Q: The target is the RNA-binding PUA-like domain of the rRNA small subunit methyltransferase F protein from Thermococci, and the binder is a nanobody. Residues are counted sequentially along each chain.
Target sequence: MDVRELLIEQYGYAPDDLVLEVRGKRIYAYKPCELKEEGHEGIYIGAIEKDGIRLTIEGAFIIGPKAEKNVIELDDEKARAWMSGKDVEVGVKGNAWVILKWRNFWLGGGKLVDGVVKNYVPKERRLVL
Starting binder sequence: EVQLVESGGGLVQPGGSLRLSCAASGVSFGPILAGWFRQAPGKGREFVATHGKGGGNSRTNYADSVKGRFTISRDNAGNSVYLQMNSLRAEDTAVYYCLFLVRDGYDPDDQYFYWGQGTQVTVSS

Backbone model:
Amino acid sequence: MDVRELLIEQYGYAPDDLVLEVRGKRIYAYKPCELKEEGHEGIYIGAIEKDGIRLTIEGAFIIGPKAEKNVIELDDEKARAWMSGKDVEVGVKGNAWVILKWRNFWLGGGKLVDGVVKNYVPKERRLVL
Amino acid sequence: EVQLVESGGGLVQPGGSLRLSCAASGVSFGPILAGWFRQAPGKGREFVATHGKGGGNSRTNYADSVKGRFTISRDNAGNSVYLQMNSLRAEDTAVYYCLFLVRDGYDPDDQYFYWGQGTQVTVSS
């Protein structure tokens, strides 16, 4: 399945003005006219996982503002927990890769499982309060 | 290893000003997101301000309690973020923590949030 189709199916939007290139499982985005001679590698926006596309923070910044689904807004308390490396209970049922929004920022992608968005931060780098 | 060091805290009178700094070392790239939280004695750590670097719409956000009085800024080349605090009030007394989201290492999936150790701001007559 084409990555552009996957993004539309999963998030309701894929950027029309960017070329999407897959290298392994990773998705890079770039403008066609800017890459002919400069060696520009594009922006890493996401990875193809077994059950959908996980977005990076850069991908969430590009896709999130126009996404039509699978966007979860966090309040300040939940955003602080997420940024501290914790899983976040959101009360939204489903099992999908989602985009996390906090105020006017996009915190990247996460995996929603049974009302909880799973965090990827290794335990040793999490904030200890 | 990524380290964040806050500075610029201290004792100041109500109505005064302070400028906090947070410098990052051990990073390969500047922070994608930088911010400040604060913690008053006996309370949880609360959001103050953030600055985002990237393709998003807005580059700053503030807690309602500090809008118009505090300004977040950053030096992209220097991996530093600043908080200019004007018109300080007693309720601004807290330990202020900086927060960075940075890339750590070769793998583009290695993006982590890091917190500083805090700097004390005391607003007292």
How does the starting design sit?

A: It leans on the target with its framework as well as its loops. Binder F37 and F47 pack around target W102, with M83, R80, D76 and R103 nearby, while L33 in CDR1 and T50 in CDR2 reach F105. CDR3 is rich in charge: R103 pairs with target E58, D104 with R125, and D107 and D109 with R26. All of this, outcomes included, is what a structure prediction model expects, not a measurement, and real binding may differ.

Q: Take D109Y. D109, in CDR3, forms salt bridges with target R26 and R54 and also contacts Y44. In terms of binding, is this mutant an improvement or a regression?

A: A regression, and a large one by prediction. The model finds no dependable way to dock the mutant, so there are no new contacts to read. Swapping an acid for a neutral tyrosine gives up two charge pairs, which probably hurts. The starting design remains the current lead.

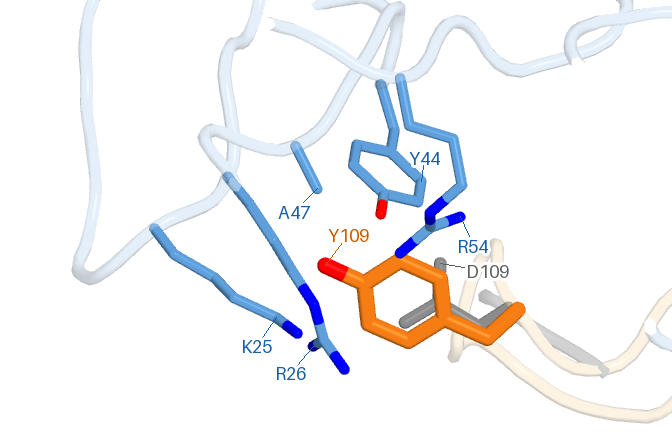
The D109Y mutation laid onto the earlier pose, with the old side chain in gray, the new one in orange and target residues, including R26, Y44 and R54, in blue. Only one of the repeated predictions is pictured each time, with dashes for its possible hydrogen bonds; only those that persist from model to model count as bonds in the text.

Q: How would G56T change the binder's engagement with the target? G56 is in CDR2 and has no lasting contact there.

A: It is predicted to weaken engagement greatly. Again the model settles on no reliable pose. Threonine is bulkier than glycine and may restrict the loop, but no contacts are available to confirm that. The current lead is unchanged.

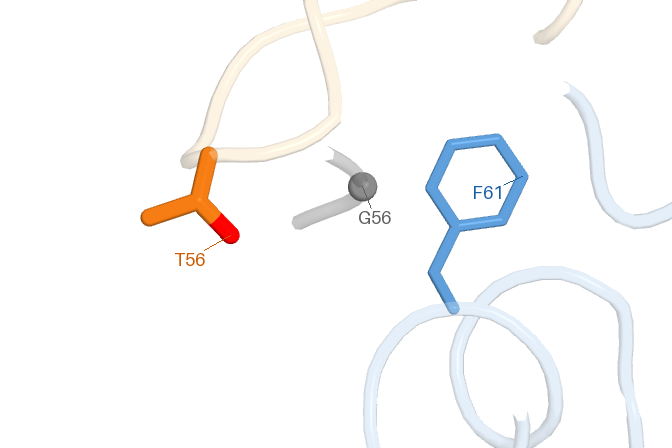
The G56T mutation laid onto the earlier pose, near target F61.

Q: True or false: the R59Y mutant would outperform the current lead. R59, late in CDR2, only grazes target F105.

A: True, it is predicted to outperform it by a wide margin. Y59 packs against target F61 and N104, while T50 and N61 let go of F105. An aromatic ring probably suits this surface better than a charged, flexible arginine. R59Y is carried forward as the current lead.

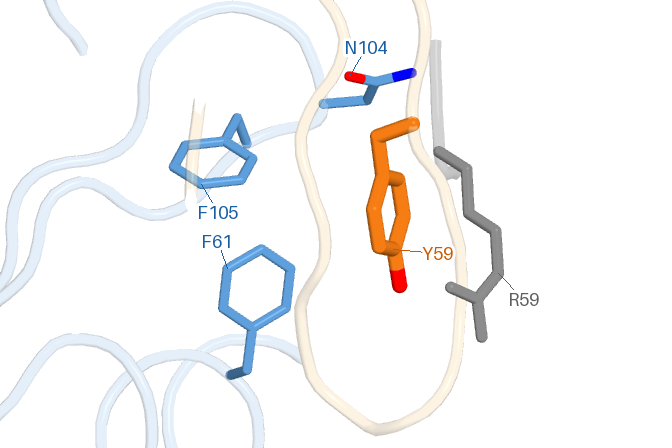
The R59Y mutation beside target F61, N104 and F105.

Q: Now Y59H, at that same position, where Y59 packs on target F61 and N104. Improvement or regression?

A: A regression, predicted to be large. Yet H59 still packs on F61 and N104 and adds F105, which T50 and N61 also touch again. The contacts don't explain the drop. Y59 stays in the current lead.

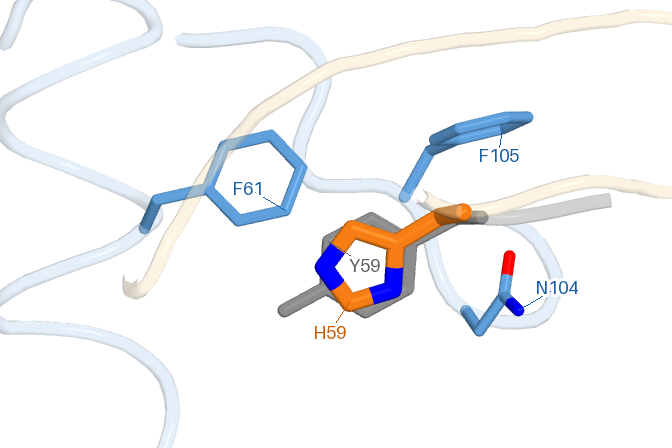
The Y59H mutation beside target F61, N104 and F105.

Q: How would G54I/G55L/Y106S/D109Y change engagement? G54 and G55, in CDR2, merely brush target F61. In CDR3, Y106 has no steady contact, and D109 has its salt bridges to R26 and R54 and its contact with Y44.

A: Together, the four are predicted to strengthen it. I54 packs on target I57, E58 and F61, and L55 on I43, E58 and I62. S106 just grazes R26, and Y109 gives up the charge pairs to pack on Y120. Two greasy side chains meeting a largely greasy patch may well help, but no mutant separates the four contributions. D109Y is predicted to do badly alone in the starting design, so its effect seems to depend on its surroundings. All four mutations join the current lead.

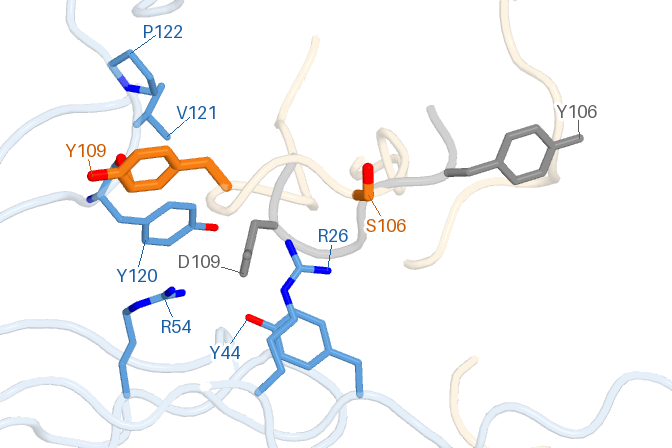
The D109Y and Y106S mutations, with target residues including R26, Y44, R54 and Y120.

Q: True or false: the Y114K mutant would outperform the current lead. Y114, at the end of CDR3, has only a light touch on target R125.

A: False; the two are predicted to tie. K114 has no steady contact. Neighbouring W115 swaps its packing on L127 for a hydrogen bond to S84, while Y109 loses Y120 and Q111 loses I57. With so little contact at 114 to begin with, there was perhaps little to lose. The current lead keeps Y114.

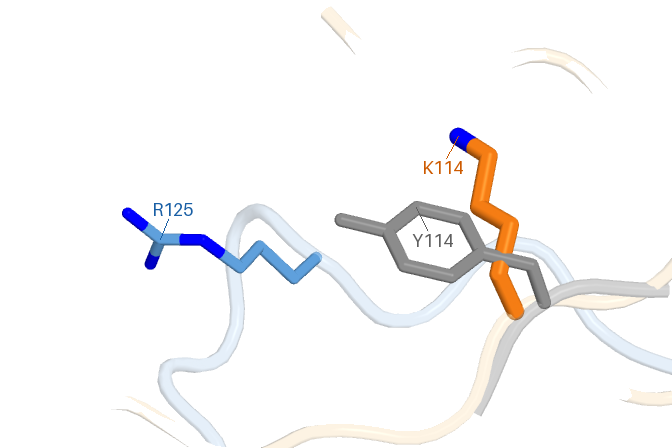
The Y114K mutation near target R125.

Q: Consider Y59L/L99F/D104E/Y112S. Y59 packs on target F61, N104 and F105; L99 on M83; D104 pairs with R125; Y112 packs on V121 and R125. Improvement or regression?

A: Neither; the mutant is predicted to perform on par. L59 keeps F61 and F105, F99 keeps M83 and adds W102, and E104 keeps the salt bridge with R125. S112 is left with a faint touch on R125. Most of the chemistry is conserved, which may be why little changes, though gains and losses could also be cancelling. The current lead stands.

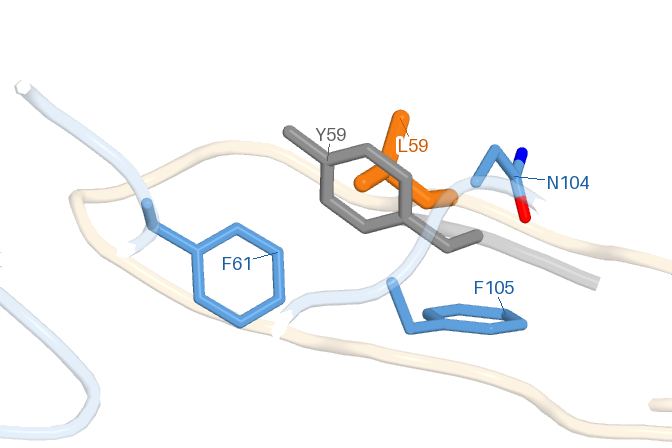
The Y59L mutation beside target F61, N104 and F105.

Q: How would P108E change engagement? P108, in CDR3, lightly touches target R26 and R54.

A: It is predicted to leave engagement about unchanged. Despite its negative charge, E108 makes no steady contact with either arginine. Elsewhere, Q111 gains a hydrogen bond to E58 and W115 packs on M83. The side chain at 108 seems to matter little here. The current lead keeps P108.

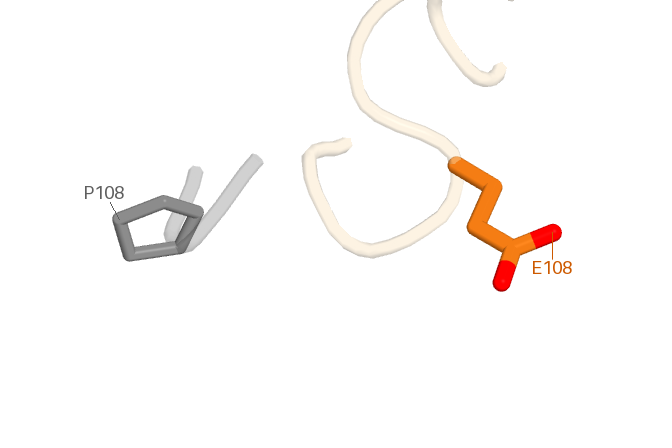
The P108E mutation, with the old binder laid onto the new pose and no target residue close enough to be drawn.

Q: True or false: the L33I/P108N/Y109S/F113L mutant would outperform the current lead. L33 packs on target F105, P108 grazes R26 and R54, Y109 packs on Y120, and F113 packs on M83.

A: False; it is predicted to underperform badly. I33 still meets F105, and L113 meets M83 and S84. N108 has no steady contact, and S109 trades Y120 for a hydrogen bond to R26. Nearby, I54 loses I57 and Y59 loses N104. Less aromatic surface in CDR3 may contribute, but the four mutations can't be told apart. None is kept.

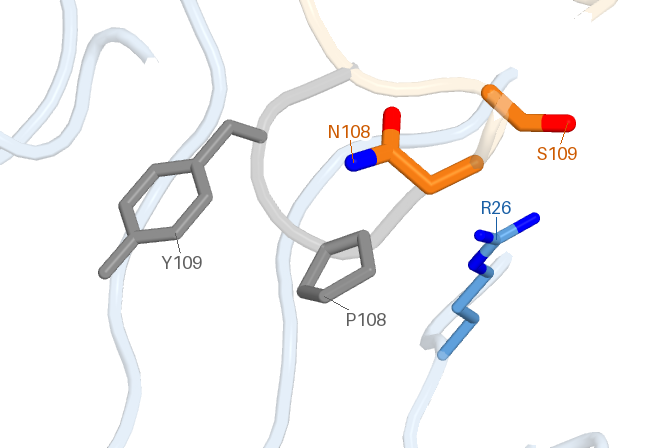
The Y109S and P108N mutations near target R26, with the old binder laid onto the new pose.

Q: Next, L99K. L99, at the start of CDR3, packs on target M83. Improvement or regression?

A: A regression, predicted to be large. The model no longer offers a trustworthy pose. Lysine puts a positive charge where a greasy side chain met a methionine, with target R80 also close by, and that is a likely reason. L99 stays in the current lead.

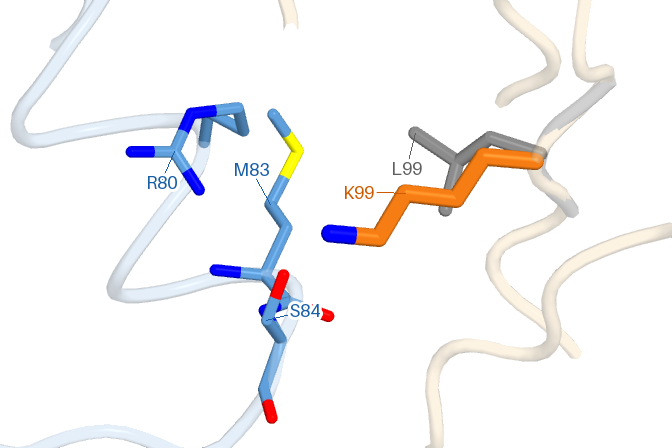
The L99K mutation laid onto the earlier pose, near target R80, M83 and S84.

Q: How would Q111W change engagement? Q111, in CDR3, packs on target I57 and Y120 and hydrogen-bonds to Y120.

A: It is predicted to weaken engagement greatly. W111 packs on I57 and E58 and hydrogen-bonds to E58, but its link to Y120 is gone. Tryptophan's bulk may be hard to fit here. The current lead keeps Q111.

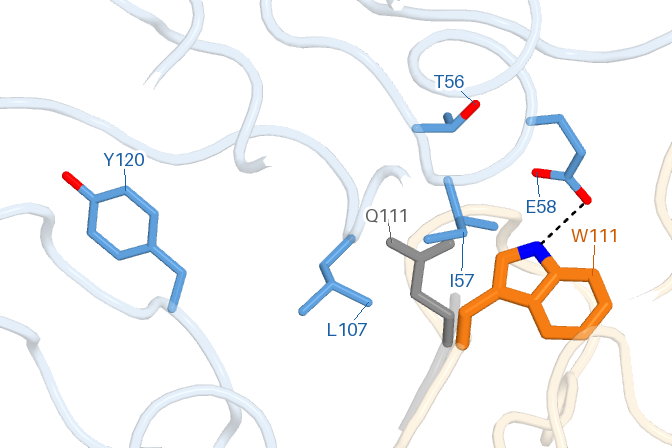
The Q111W mutation among target residues including I57, E58 and Y120.

Q: True or false: a slimmer replacement there, Q111M, would outperform the current lead. The same contacts with I57 and Y120 are at stake.

A: False; it too is predicted to fall far short. M111 keeps I57 but not Y120. T50 gains F105, while Y59 loses N104. Methionine can't replace glutamine's polar side-chain group, which may matter, though the contacts don't settle it. Q111 remains.

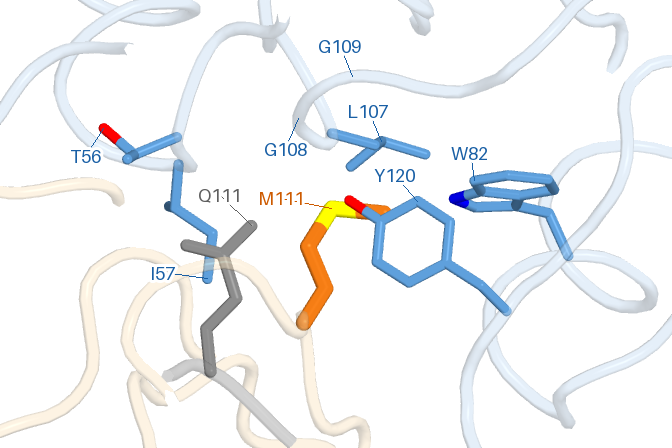
The Q111M mutation among target residues including I57 and Y120.

Q: What about Y112K? Y112, in CDR3, packs on target V121 and R125. Improvement or regression?

A: A regression, again predicted to be large. K112 barely reaches R125 and leaves V121. Placing a lysine near an arginine probably adds repulsion. The current lead keeps Y112.

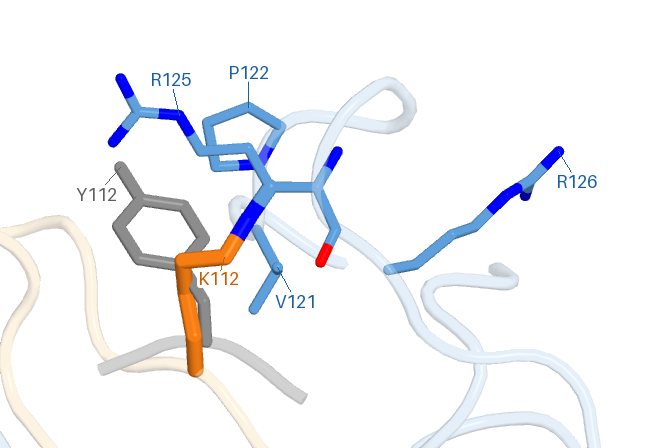
The Y112K mutation near target V121, P122, R125 and R126.

Q: How would L55F/Y59S/D107Y/Y112H change engagement? L55 packs on target I43, E58 and I62; Y59 on F61, N104 and F105; D107 comes near R26; Y112 packs on V121 and R125.

A: Together they are predicted to weaken it greatly, and the binder shifts on the target. F55 reaches L18, A29, K31, I43 and I62, while S59 keeps only a trace of N104. Y107 contacts R23 and E41, and H112 moves to E124. F37 loses R80 and M83, and F47 loses D76. The shift away from these framework contacts may be costly, but no single mutation can be blamed. The current lead stands.

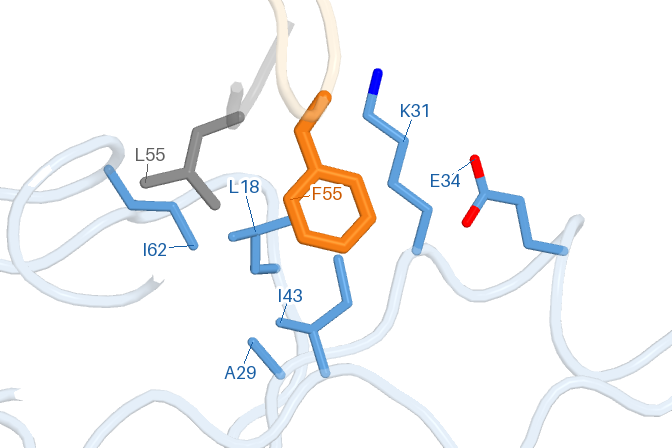
The L55F mutation near target residues including L18, K31, I43 and I62, with the old binder laid onto the new pose.

Q: True or false: the L33W mutant would outperform the current lead. L33, in CDR1, packs on target F105.

A: False; it is predicted to underperform by a wide margin. W33 gains M83 and W102 and keeps F105, but F47 loses D76, I54 loses I57 and Y59 loses N104. The larger ring system probably crowds its neighbours out of place. L33 stays.

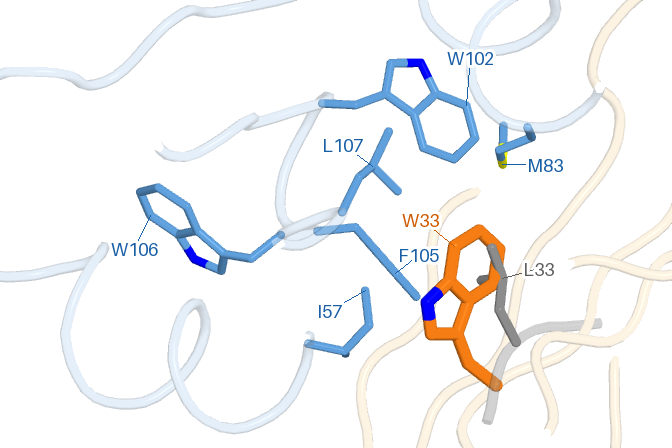
The L33W mutation among target residues including M83, W102 and F105.

Q: And I54M? I54, in CDR2, packs on target I57, E58 and F61. Improvement or regression?

A: A regression, and a large one by prediction. M54 swaps I57 for I43 and I62 while keeping E58 and F61. But the backbone hydrogen bonds from T60 to N104 and from Y62 to R103 disappear, which may outweigh the new packing. The current lead keeps I54.

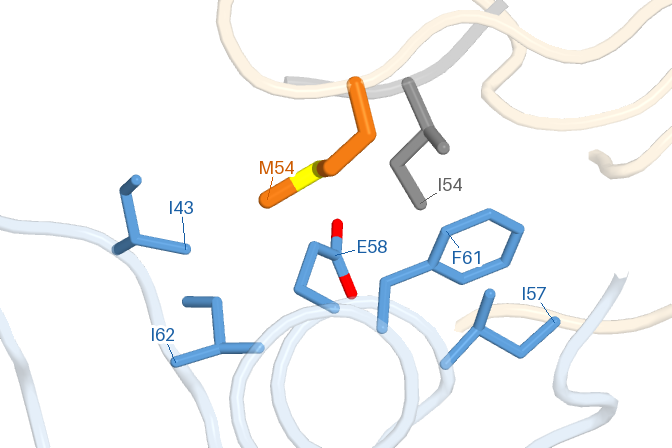
The I54M mutation near target I43, I57, E58, F61 and I62.

Q: How would I32K change engagement? I32, in CDR1, packs on target I57.

A: It is predicted to strengthen engagement. K32 forms a salt bridge with E58, and I54 adds F105. In exchange, R103 loses its own salt bridge with E58, Y109 loses Y120 and Q111 loses I57. Opposite charges meeting at E58 are the likely benefit. I32K is carried forward.

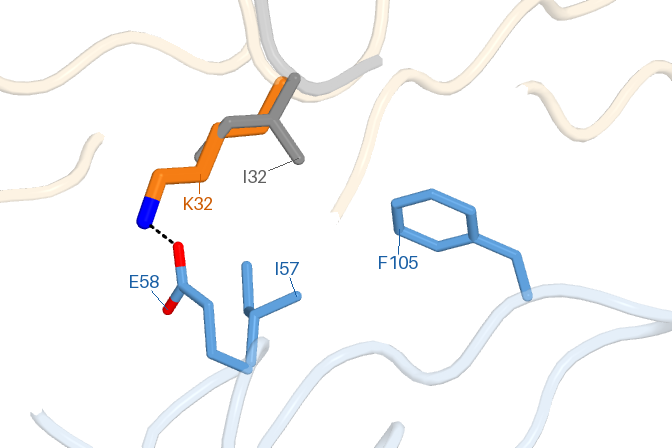
The I32K mutation near target I57, E58 and F105.

Q: So where does the design end up?

A: The best design overall carries I32K, G54I, G55L, R59Y, Y106S and D109Y, and is predicted to be far better than the start.
Final binder sequence: EVQLVESGGGLVQPGGSLRLSCAASGVSFGPKLAGWFRQAPGKGREFVATHGKILGNSYTNYADSVKGRFTISRDNAGNSVYLQMNSLRAEDTAVYYCLFLVRDGSDPYDQYFYWGQGTQVTVSS

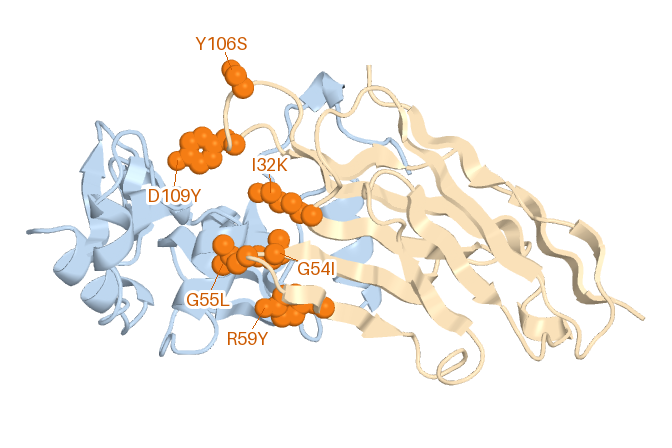
The whole final complex, with the target in pale blue, the binder in pale orange and the side chains that differ from the start as orange spheres.

Q: What does this target want from a binder?

A: The predictions favor a greasy core edged with matched charges. F37 and F47 cover target W102 and its neighbours, L33 meets F105, and L99 and F113 meet M83. At 33, tryptophan looks too large; at 99, lysine looks unsuitable, while phenylalanine is tolerated in company.

In CDR2, I54 and L55 suit the patch around I43, I57, F61 and I62, though their gain came in a group; methionine at 54 is disfavored. Position 59 favors tyrosine over arginine or histidine, and leucine passes within a group.

Around the edge, a positive charge at 32 suits E58, and an acid at 104 suits R125. Lysine at 112, close to that same arginine, is best avoided. Glutamine at 111 is worth keeping, since both replacements are predicted to do much worse, even though it has no notable contact in the final pose. Positions 108 and 114 look more forgiving, at least to the single changes described. Position 109 depends on context, so a mutation that fails alone may still be worth testing in company.